# Designing a minibinder against phytanoyl-CoA dioxygenase

The target is a bacterial phytanoyl-CoA dioxygenase.

Target sequence: MHSPLLVRLPTQEEVDSFWADGVVCLRGALDPDAVLAMAPAVERLLQESVGETMHDMSALGAGLAAAGGTVLTGGVAGKGRFVSGTDHWRVDADCRAFALDPGLGALAATLLRSQQVYLWEDSILVKEPDTVEQTAWHQDMGYFHARGEQVCTTWIPLDRADAETGAMSFVRGSHRDGALYRPNWFVSQQSMEGTEGLEVPDIPALAAAQRVEVLQYALGPGDLTVHHARTLHAAGGNLSQHQRRRAISIRYCGEDVRYHFRPGAPRKPHHEQVQEDDPLGGPDCPRVWG

Starting binder sequence: MSERERELIENLIKVLEELVKLVDNPNAPVARVHANIALQYAKQLPEEVLERWRKVSRIQSPKERKRGLQELIEYLKRKL

In silico complex, binder last:
Amino acid sequence: MHSPLLVRLPTQEEVDSFWADGVVCLRGALDPDAVLAMAPAVERLLQESVGETMHDMSALGAGLAAAGGTVLTGGVAGKGRFVSGTDHWRVDADCRAFALDPGLGALAATLLRSQQVYLWEDSILVKEPDTVEQTAWHQDMGYFHARGEQVCTTWIPLDRADAETGAMSFVRGSHRDGALYRPNWFVSQQSMEGTEGLEVPDIPALAAAQRVEVLQYALGPGDLTVHHARTLHAAGGNLSQHQRRRAISIRYCGEDVRYHFRPGAPRKPHHEQVQEDDPLGGPDCPRVWG
Amino acid sequence: MSERERELIENLIKVLEELVKLVDNPNAPVARVHANIALQYAKQLPEEVLERWRKVSRIQSPKERKRGLQELIEYLKRKL
């Protein structure tokens, strides 16, 4: 294995924590200089690809509010911008090399207890200073046309991330009941029409009542979180007036995962030719490890 | 048709046109926000418009979804 990115694999304790809690923070597992070497690619996409592969979610949130919908902002106005995009690996060579890094593949294989790892999706999420848009509480699994338990999401910051700058929050153990939760509209807590699953609970109310435990990690370049696809999670805005929060998030699948079409959501165009219950590993979800 | 209804139809068409582009250049969070905007406008229009939107919103196949979106856009344009 040859990986300029990987410093170390997860320990057995970290693997156990991932399955017990549905999330783990892996400190110092990646080379911070190798992570920061992705900054030029992120900045290129922000400058050159908005309206194509990157989109201004703050402008879209304003459009939703104008149409009469609800946007999670915490009741405040801000001057920042939330920009997000997915599937950069299909069109950007630097993003592809990063998402297919064999060290990340091995890291995911270790956590997922899988001999094989496949790339499902990469994403880039940028919250500039003074960005008020929040990410609603959600479970990733309901959004994916996949089934199986070996599914995880990495979240790899290029900047310091904490509660002020919109680090993610997770509900400890929320992945273990096997529940499927209905996807929501990303910046709105309302469930998408026509989807299957349980309604996402009122996590703030449950946490206030001490019925659930919410986890959050402060982390920087070289650290990452990895959460299970069934783990409920959310993110606040970036309320810092000066600090950017850039992150790369990559979803990996293990050997127990098959395509599974869920109602209420379109498939990706590069998945048009796959069939229900097909194995992963074609050009649409390439093998990263094993 | 009232001026308000015309404005709602025009805004819905604009959002549906963005959704058509997103079928070819997927971005799931962006597509979800646009779909929510479409739903909000459709809820303020006659029941037939809302029913047509809901039918299109359930289409999983990218090719069939694109066609359904385009057909809905044409339907709405004829009402203007």

Every structure and every effect on binding described here is a model's prediction, plausible but never measured.

## Candidate 1: L22→Y and I37→V

With L22→Y in the binder's first helix and I37→V in its second, the candidate comes out far behind in the prediction. Originally, L22 only grazes target H55, while I37 rests against target G63 and L64. After the replacements, the model cannot place the binder reliably, leaving no new contacts to inspect. Tyrosine may be too bulky, or valine too short, but the two cannot be separated. The starting sequence remains the working design.

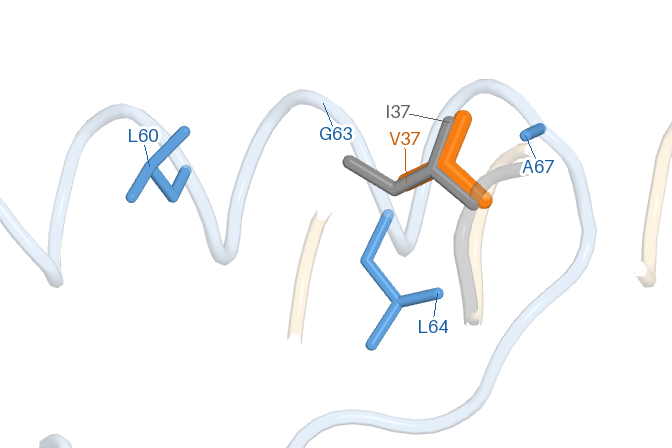
I37→V beside target G63 and L64, with the old side chain in gray, the new one in orange and target residues in blue. Each close-up shows one of several predicted models, with close polar atoms joined by dashes; the discussion ignores those that don't recur across predictions.

## Candidate 2: P26→Q and S61→D

Two loop replacements, P26→Q and S61→D, leave the prediction about level and are not kept. Position 26 gives up target P269 for a backbone hydrogen bond to target T86 and contact with D87 and R90. D61 forms a salt bridge with target R267, which serine only brushed. Meanwhile, binder P62 loses target R267, P269 and E272, so gains and losses may cancel.

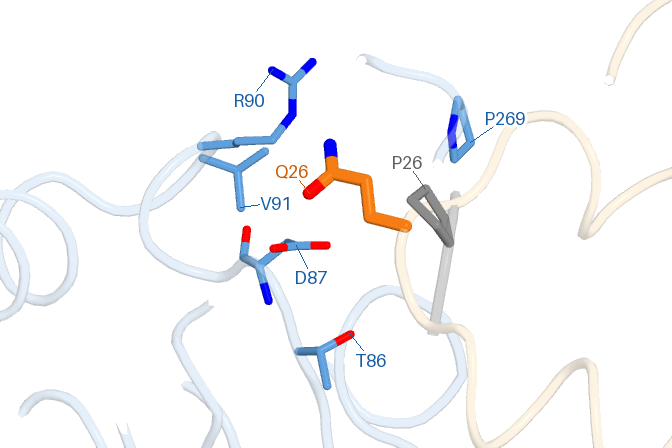
P26→Q with target T86, D87, R90 and P269.

## Candidate 3: R32→K and R54→K

The pair R32→K in helix 2 and R54→K in helix 3 comes out behind, so both arginines stay. K32 meets the same target residues as before: Y143, W185 and M192. K54 still touches target E193 but without the salt bridge, and binder L39 loses its contact with that glutamate. Preserving a charge does not guarantee preserving its interactions.

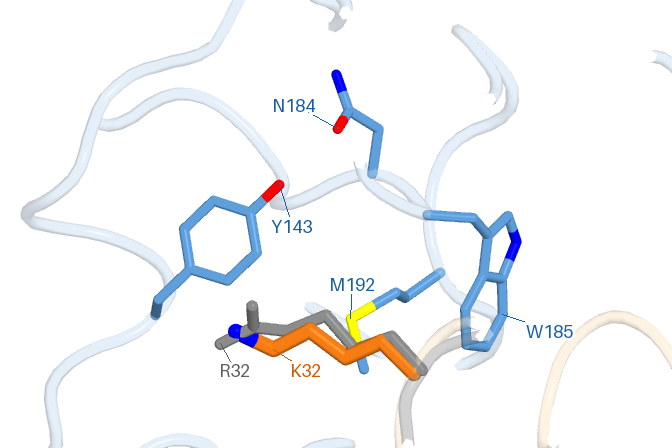
R32→K among target Y143, N184, W185 and M192.

## Candidate 4: A28→Y and A31→W

Making A28→Y and A31→W near the start of helix 2 puts the candidate ahead in the prediction. A28 scarcely reached target T86, and A31 had no consistent partner. Now Y28 lies against target Y143, A265 and P266, and W31 against target M192 and P266. Binder R32 also gains a hydrogen bond to target Y143 and contact with F186, although binder N27 loses its bond to the backbone of target S84.

The broad aromatic rings probably cover a largely nonpolar patch that alanine is too small to reach. Both replacements enter the working design.

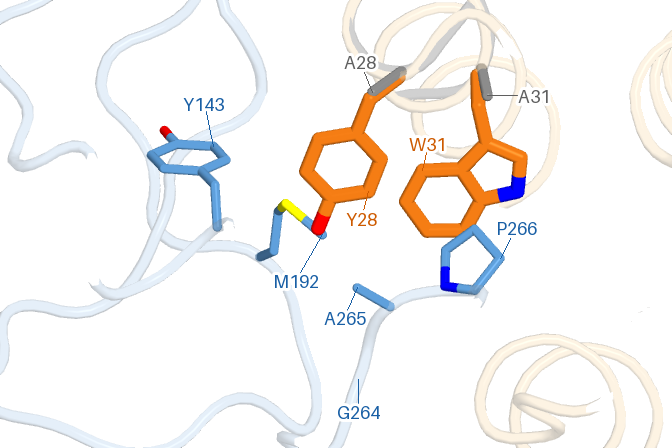
A28→Y and A31→W with target Y143, M192, A265 and P266.

## Candidate 5: P62→A and R65→Y

In helix 4, P62→A and R65→Y make little difference to the prediction. A62 keeps contact with target P269 and trades packing against target E272 for a backbone hydrogen bond. Y65 sits on target P266, as arginine did. Elsewhere, binder Y28 exchanges its packing against target Y143, A265 and P266 for hydrogen bonds to the backbone of P266 and K268. The interface seems merely rearranged, and neither replacement is kept.

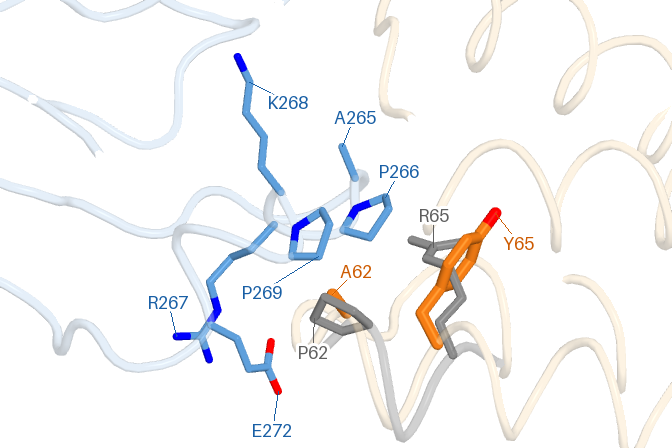
P62→A and R65→Y near target P266, P269 and E272.

## Candidate 6: V23→R and Q60→W

This candidate carries V23→R in helix 1 and Q60→W in the loop before helix 4, and it falls behind. Position 23 only skims target P269 either way. W60 keeps the backbone-to-backbone hydrogen bond with target R267 and adds contact with target F261, but loses glutamine's bond to the backbone of target R262. That backbone may need a polar partner more than extra bulk, though R23 could also contribute. Both replacements are dropped.

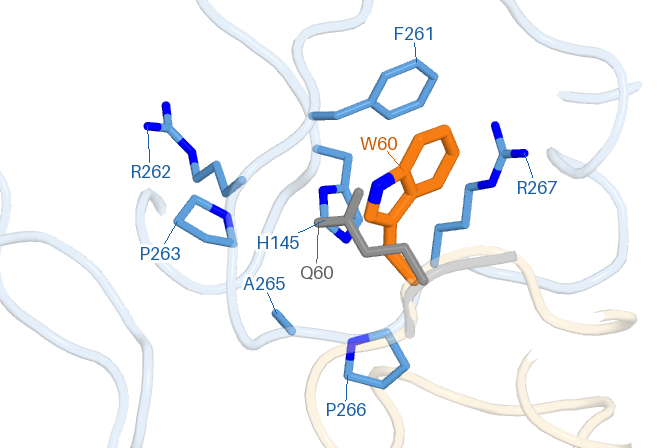
Q60→W beside target F261, R262 and R267.

## Candidate 7: N36→R and Q40→S

N36→R and Q40→S, a turn apart on helix 2, come out behind and are discarded. R36 retains asparagine's contacts with target L64 and W185 and adds a hydrogen bond to target Q190. The shorter S40 still reaches target A67 but no longer G69. The lost reach, or a charge placed between nonpolar side chains, may outweigh the new bond.

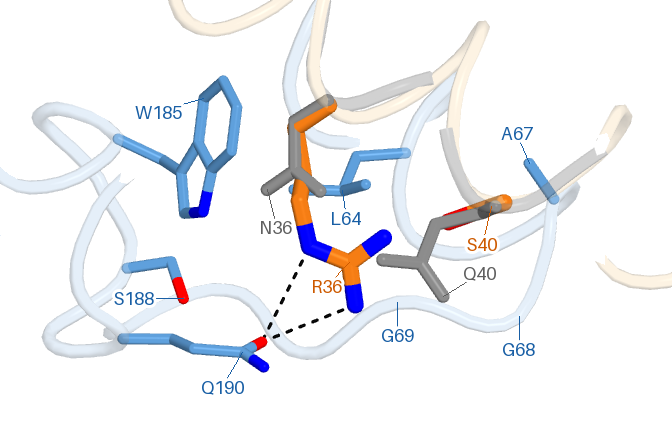
N36→R and Q40→S with target L64, A67, G69, W185 and Q190.

## Candidate 8: P26→F and N27→S

With P26→F and N27→S in the loop leading into helix 2, the candidate comes out ahead. Where proline touched only target P269, F26 spreads across P266, K268 and P269. S27 exchanges asparagine's contacts with target H55 and G85 for a hydrogen bond to T86, and binder Y28 picks up target M192.

Aromatic rings stack well against prolines, and serine's hydroxyl suits a threonine partner, so either replacement could help. Both are carried forward.

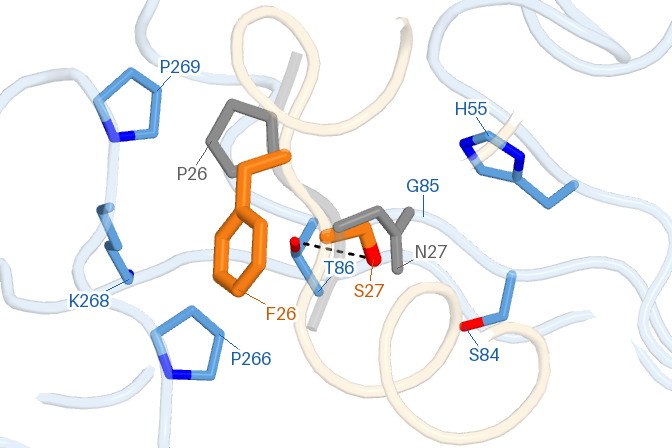
P26→F and N27→S with target H55, T86, P266, K268 and P269.

## Candidate 9: R32→Q and R54→K

Combining R32→Q in helix 2 with R54→K in helix 3 gives roughly a tie, and the working design stands. Q32 keeps arginine's contacts with target Y143, W185, F186 and M192 and its hydrogen bond to the backbone of target N184, but not the bond to Y143. This time K54 preserves the salt bridge with target E193. Binder Y28 slips off target P266, and binder V33 off target F186, at no evident cost. Position 32 apparently does not need a positive charge.

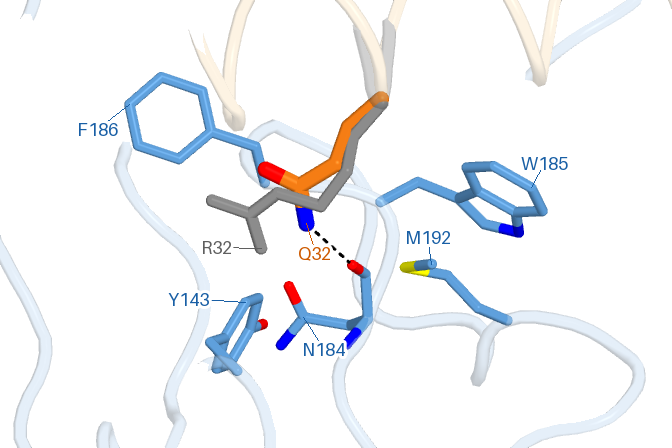
R32→Q among target Y143, N184, W185, F186 and M192.

## Candidate 10: Q40→N and R54→K

The prediction hardly moves with Q40→N in helix 2 and R54→K in helix 3, and neither is adopted. N40 holds target A67 but loses G69, while K54 again pairs with target E193. Losing G69 thus seems tolerable, which casts more suspicion on R36 in candidate 7. Likewise, the tolerance of K54 points toward K32 in candidate 3, although the working design has changed since then.

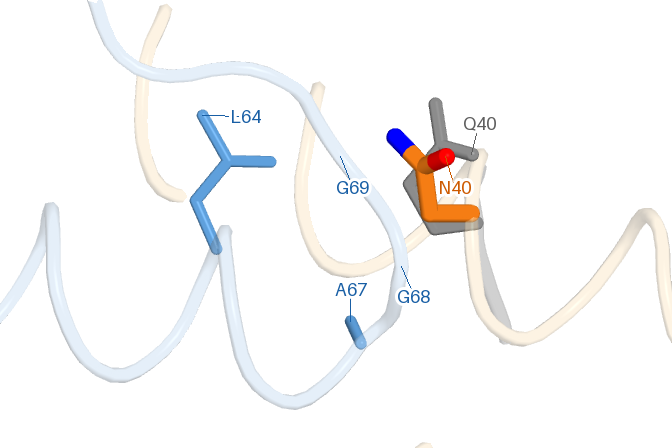
Q40→N near target A67, G68 and G69.

## Candidate 11: R32→Q and Q40→N

Together on helix 2, R32→Q and Q40→N come out about even with the working design. Q32 again keeps the bond to the backbone of target N184 and loses the one to Y143, and N40 again falls short of target G69. Binder Y28 loses target P266, and binder V33 loses target M57 and F186. The contacts do not explain why these losses cost so little. Neither replacement is retained.

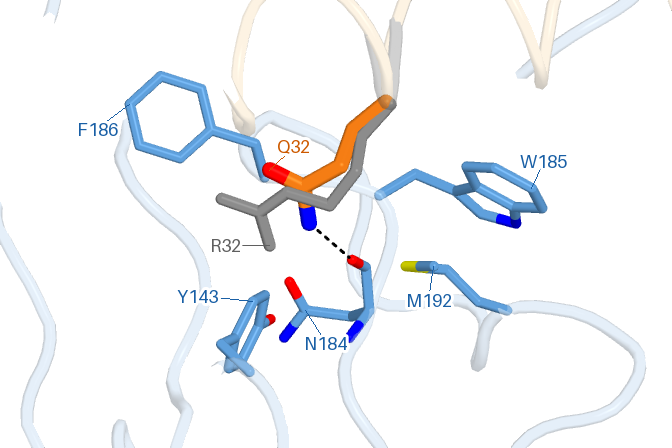
R32→Q with target Y143, N184, W185 and F186.

## Candidate 12: F26→M and Y28→A

F26→M in the loop and Y28→A in helix 2 leave the candidate behind in the prediction. M26 holds target P269 but loses P266 and K268. A28 gives up target Y143, M192, A265 and P266 for a faint touch on T86, and binder R32 loses its hydrogen bond to target Y143. This supports the idea that rings suit this surface, without showing which matters more. F26 and Y28 stay.

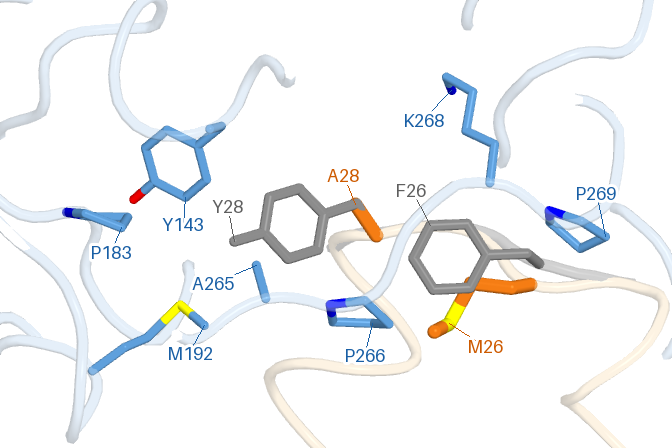
F26→M and Y28→A with target Y143, M192, P266, K268 and P269.

## Candidate 13: V33→T and Q60→N

The candidate with V33→T in helix 2 and Q60→N in the loop before helix 4 comes out behind and is set aside. V33 sits among target M57, L60 and F186. Threonine brings a hydroxyl into this greasy site and loses M57. N60 keeps its backbone pairing with target R267 but loses the hydrogen bonds to the backbone of target R262 and A265, presumably because it is one carbon shorter. Either change could account for the result.

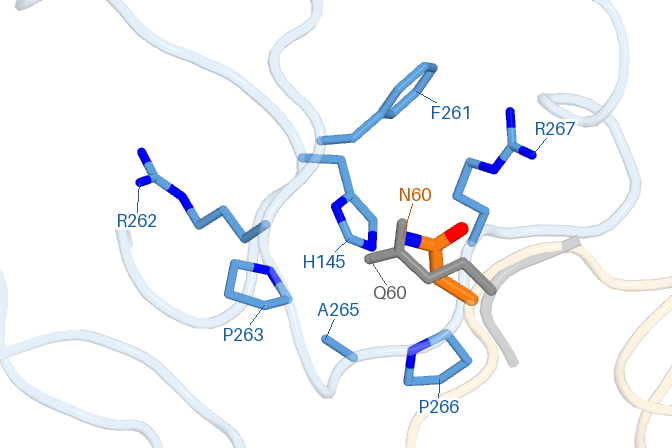
Q60→N beside target R262, A265 and R267.

## Candidate 14: R32→Q and H34→M

R32→Q and H34→M, both in helix 2, bring the candidate out ahead. Q32 loses target M192, but here keeps the hydrogen bonds to both target Y143 and the N184 backbone. M34 lies against target L60, as histidine did. Binder K63 gains contact with target E272, while binder Y28 loses target P266.

Flexible, nonpolar methionine plausibly suits a leucine better than histidine does. The earlier ties with Q32 also hint at a role for M34, but it is not tested alone. Both join the working design.

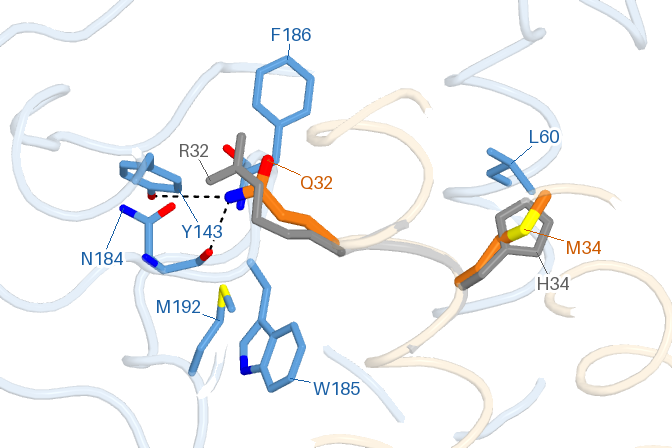
R32→Q and H34→M with target L60, Y143, N184, W185 and F186.

## Candidate 15: Q32→M and N36→L

With Q32→M and N36→L on helix 2, the candidate lands behind, so neither is kept. M32 retains glutamine's packing and adds target M192, but gives up the hydrogen bonds to target Y143 and N184. L36 touches target L64 and W185 just as asparagine did, and binder V33 loses target F186. The likely cost is that polar target groups lose their partner, though an effect of L36 cannot be excluded.

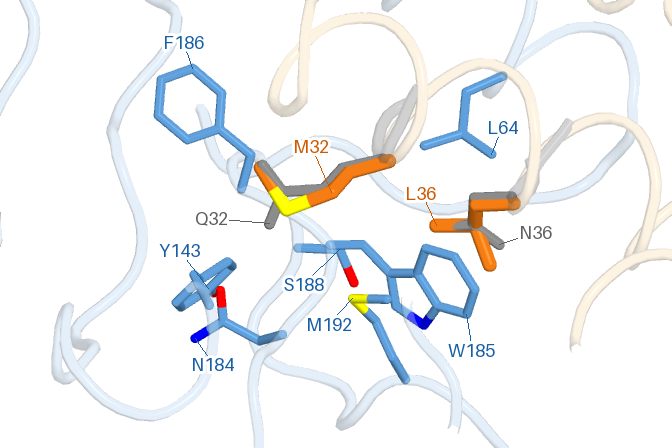
Q32→M and N36→L among target L64, Y143, N184, W185 and M192.

## Candidate 16: V30→Q and Y41→N

The prediction puts V30→Q and Y41→N, toward opposite ends of helix 2, behind the working design. Q30 keeps target H55 but shifts from M57 to L60, and N41 hardly reaches target A67, where tyrosine rested. Binder S27 also loses its hydrogen bond to target T86, and binder V33 its contact with target F186. Polar amides may fit these packing sites poorly, and both are rejected.

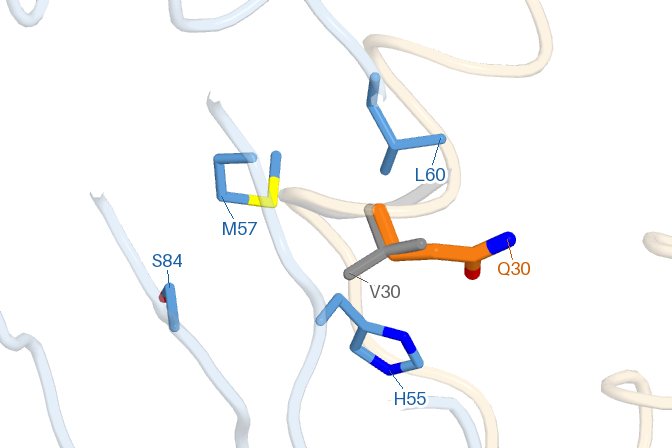
V30→Q near target H55, M57 and L60.

## The final design

Candidate 14 is the best overall, carrying P26→F, N27→S, A28→Y, A31→W, R32→Q and H34→M. It comes out far ahead of the starting design in the prediction, with a confidently modelled interface.

Final binder sequence: MSERERELIENLIKVLEELVKLVDNFSYPVWQVMANIALQYAKQLPEEVLERWRKVSRIQSPKERKRGLQELIEYLKRKL

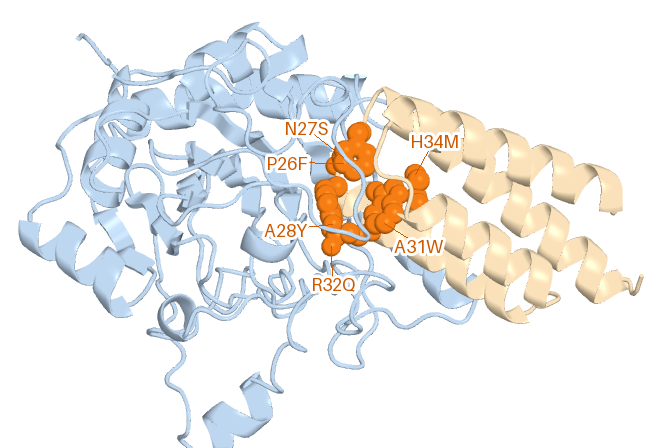
The final complex, with the target in pale blue, the binder in pale orange and side chains that differ from the start as orange spheres.

## What this target wants from a binder

The predictions favor an interface carried by binder helix 2 and the loop before it. Aromatic side chains at 26, 28 and 31 cover target Y143, M192 and the proline-rich stretch from A265 to P269. Nonpolar residues at 30, 33, 34 and 37 line the target helix bearing M57, L60 and L64, and binder Y41 rests on target A67.

Polar side chains are favored where they reach a partner: binder S27 for target T86, glutamine or arginine at 32 for target Y143 and the N184 backbone, and glutamine at 60 for the backbone of target R262 and A265. Arginine or lysine at 54 can pair with target E193, and position 40 accepts glutamine or asparagine.

Because replacements come in pairs, the warnings are inferences. The predictions argue against removing the rings at 26, 28 or 41, making 30 or 33 polar, placing lysine or methionine at 32, placing arginine or leucine at 36, and shortening or enlarging Q60. They argue most strongly against combining tyrosine at 22 with valine at 37.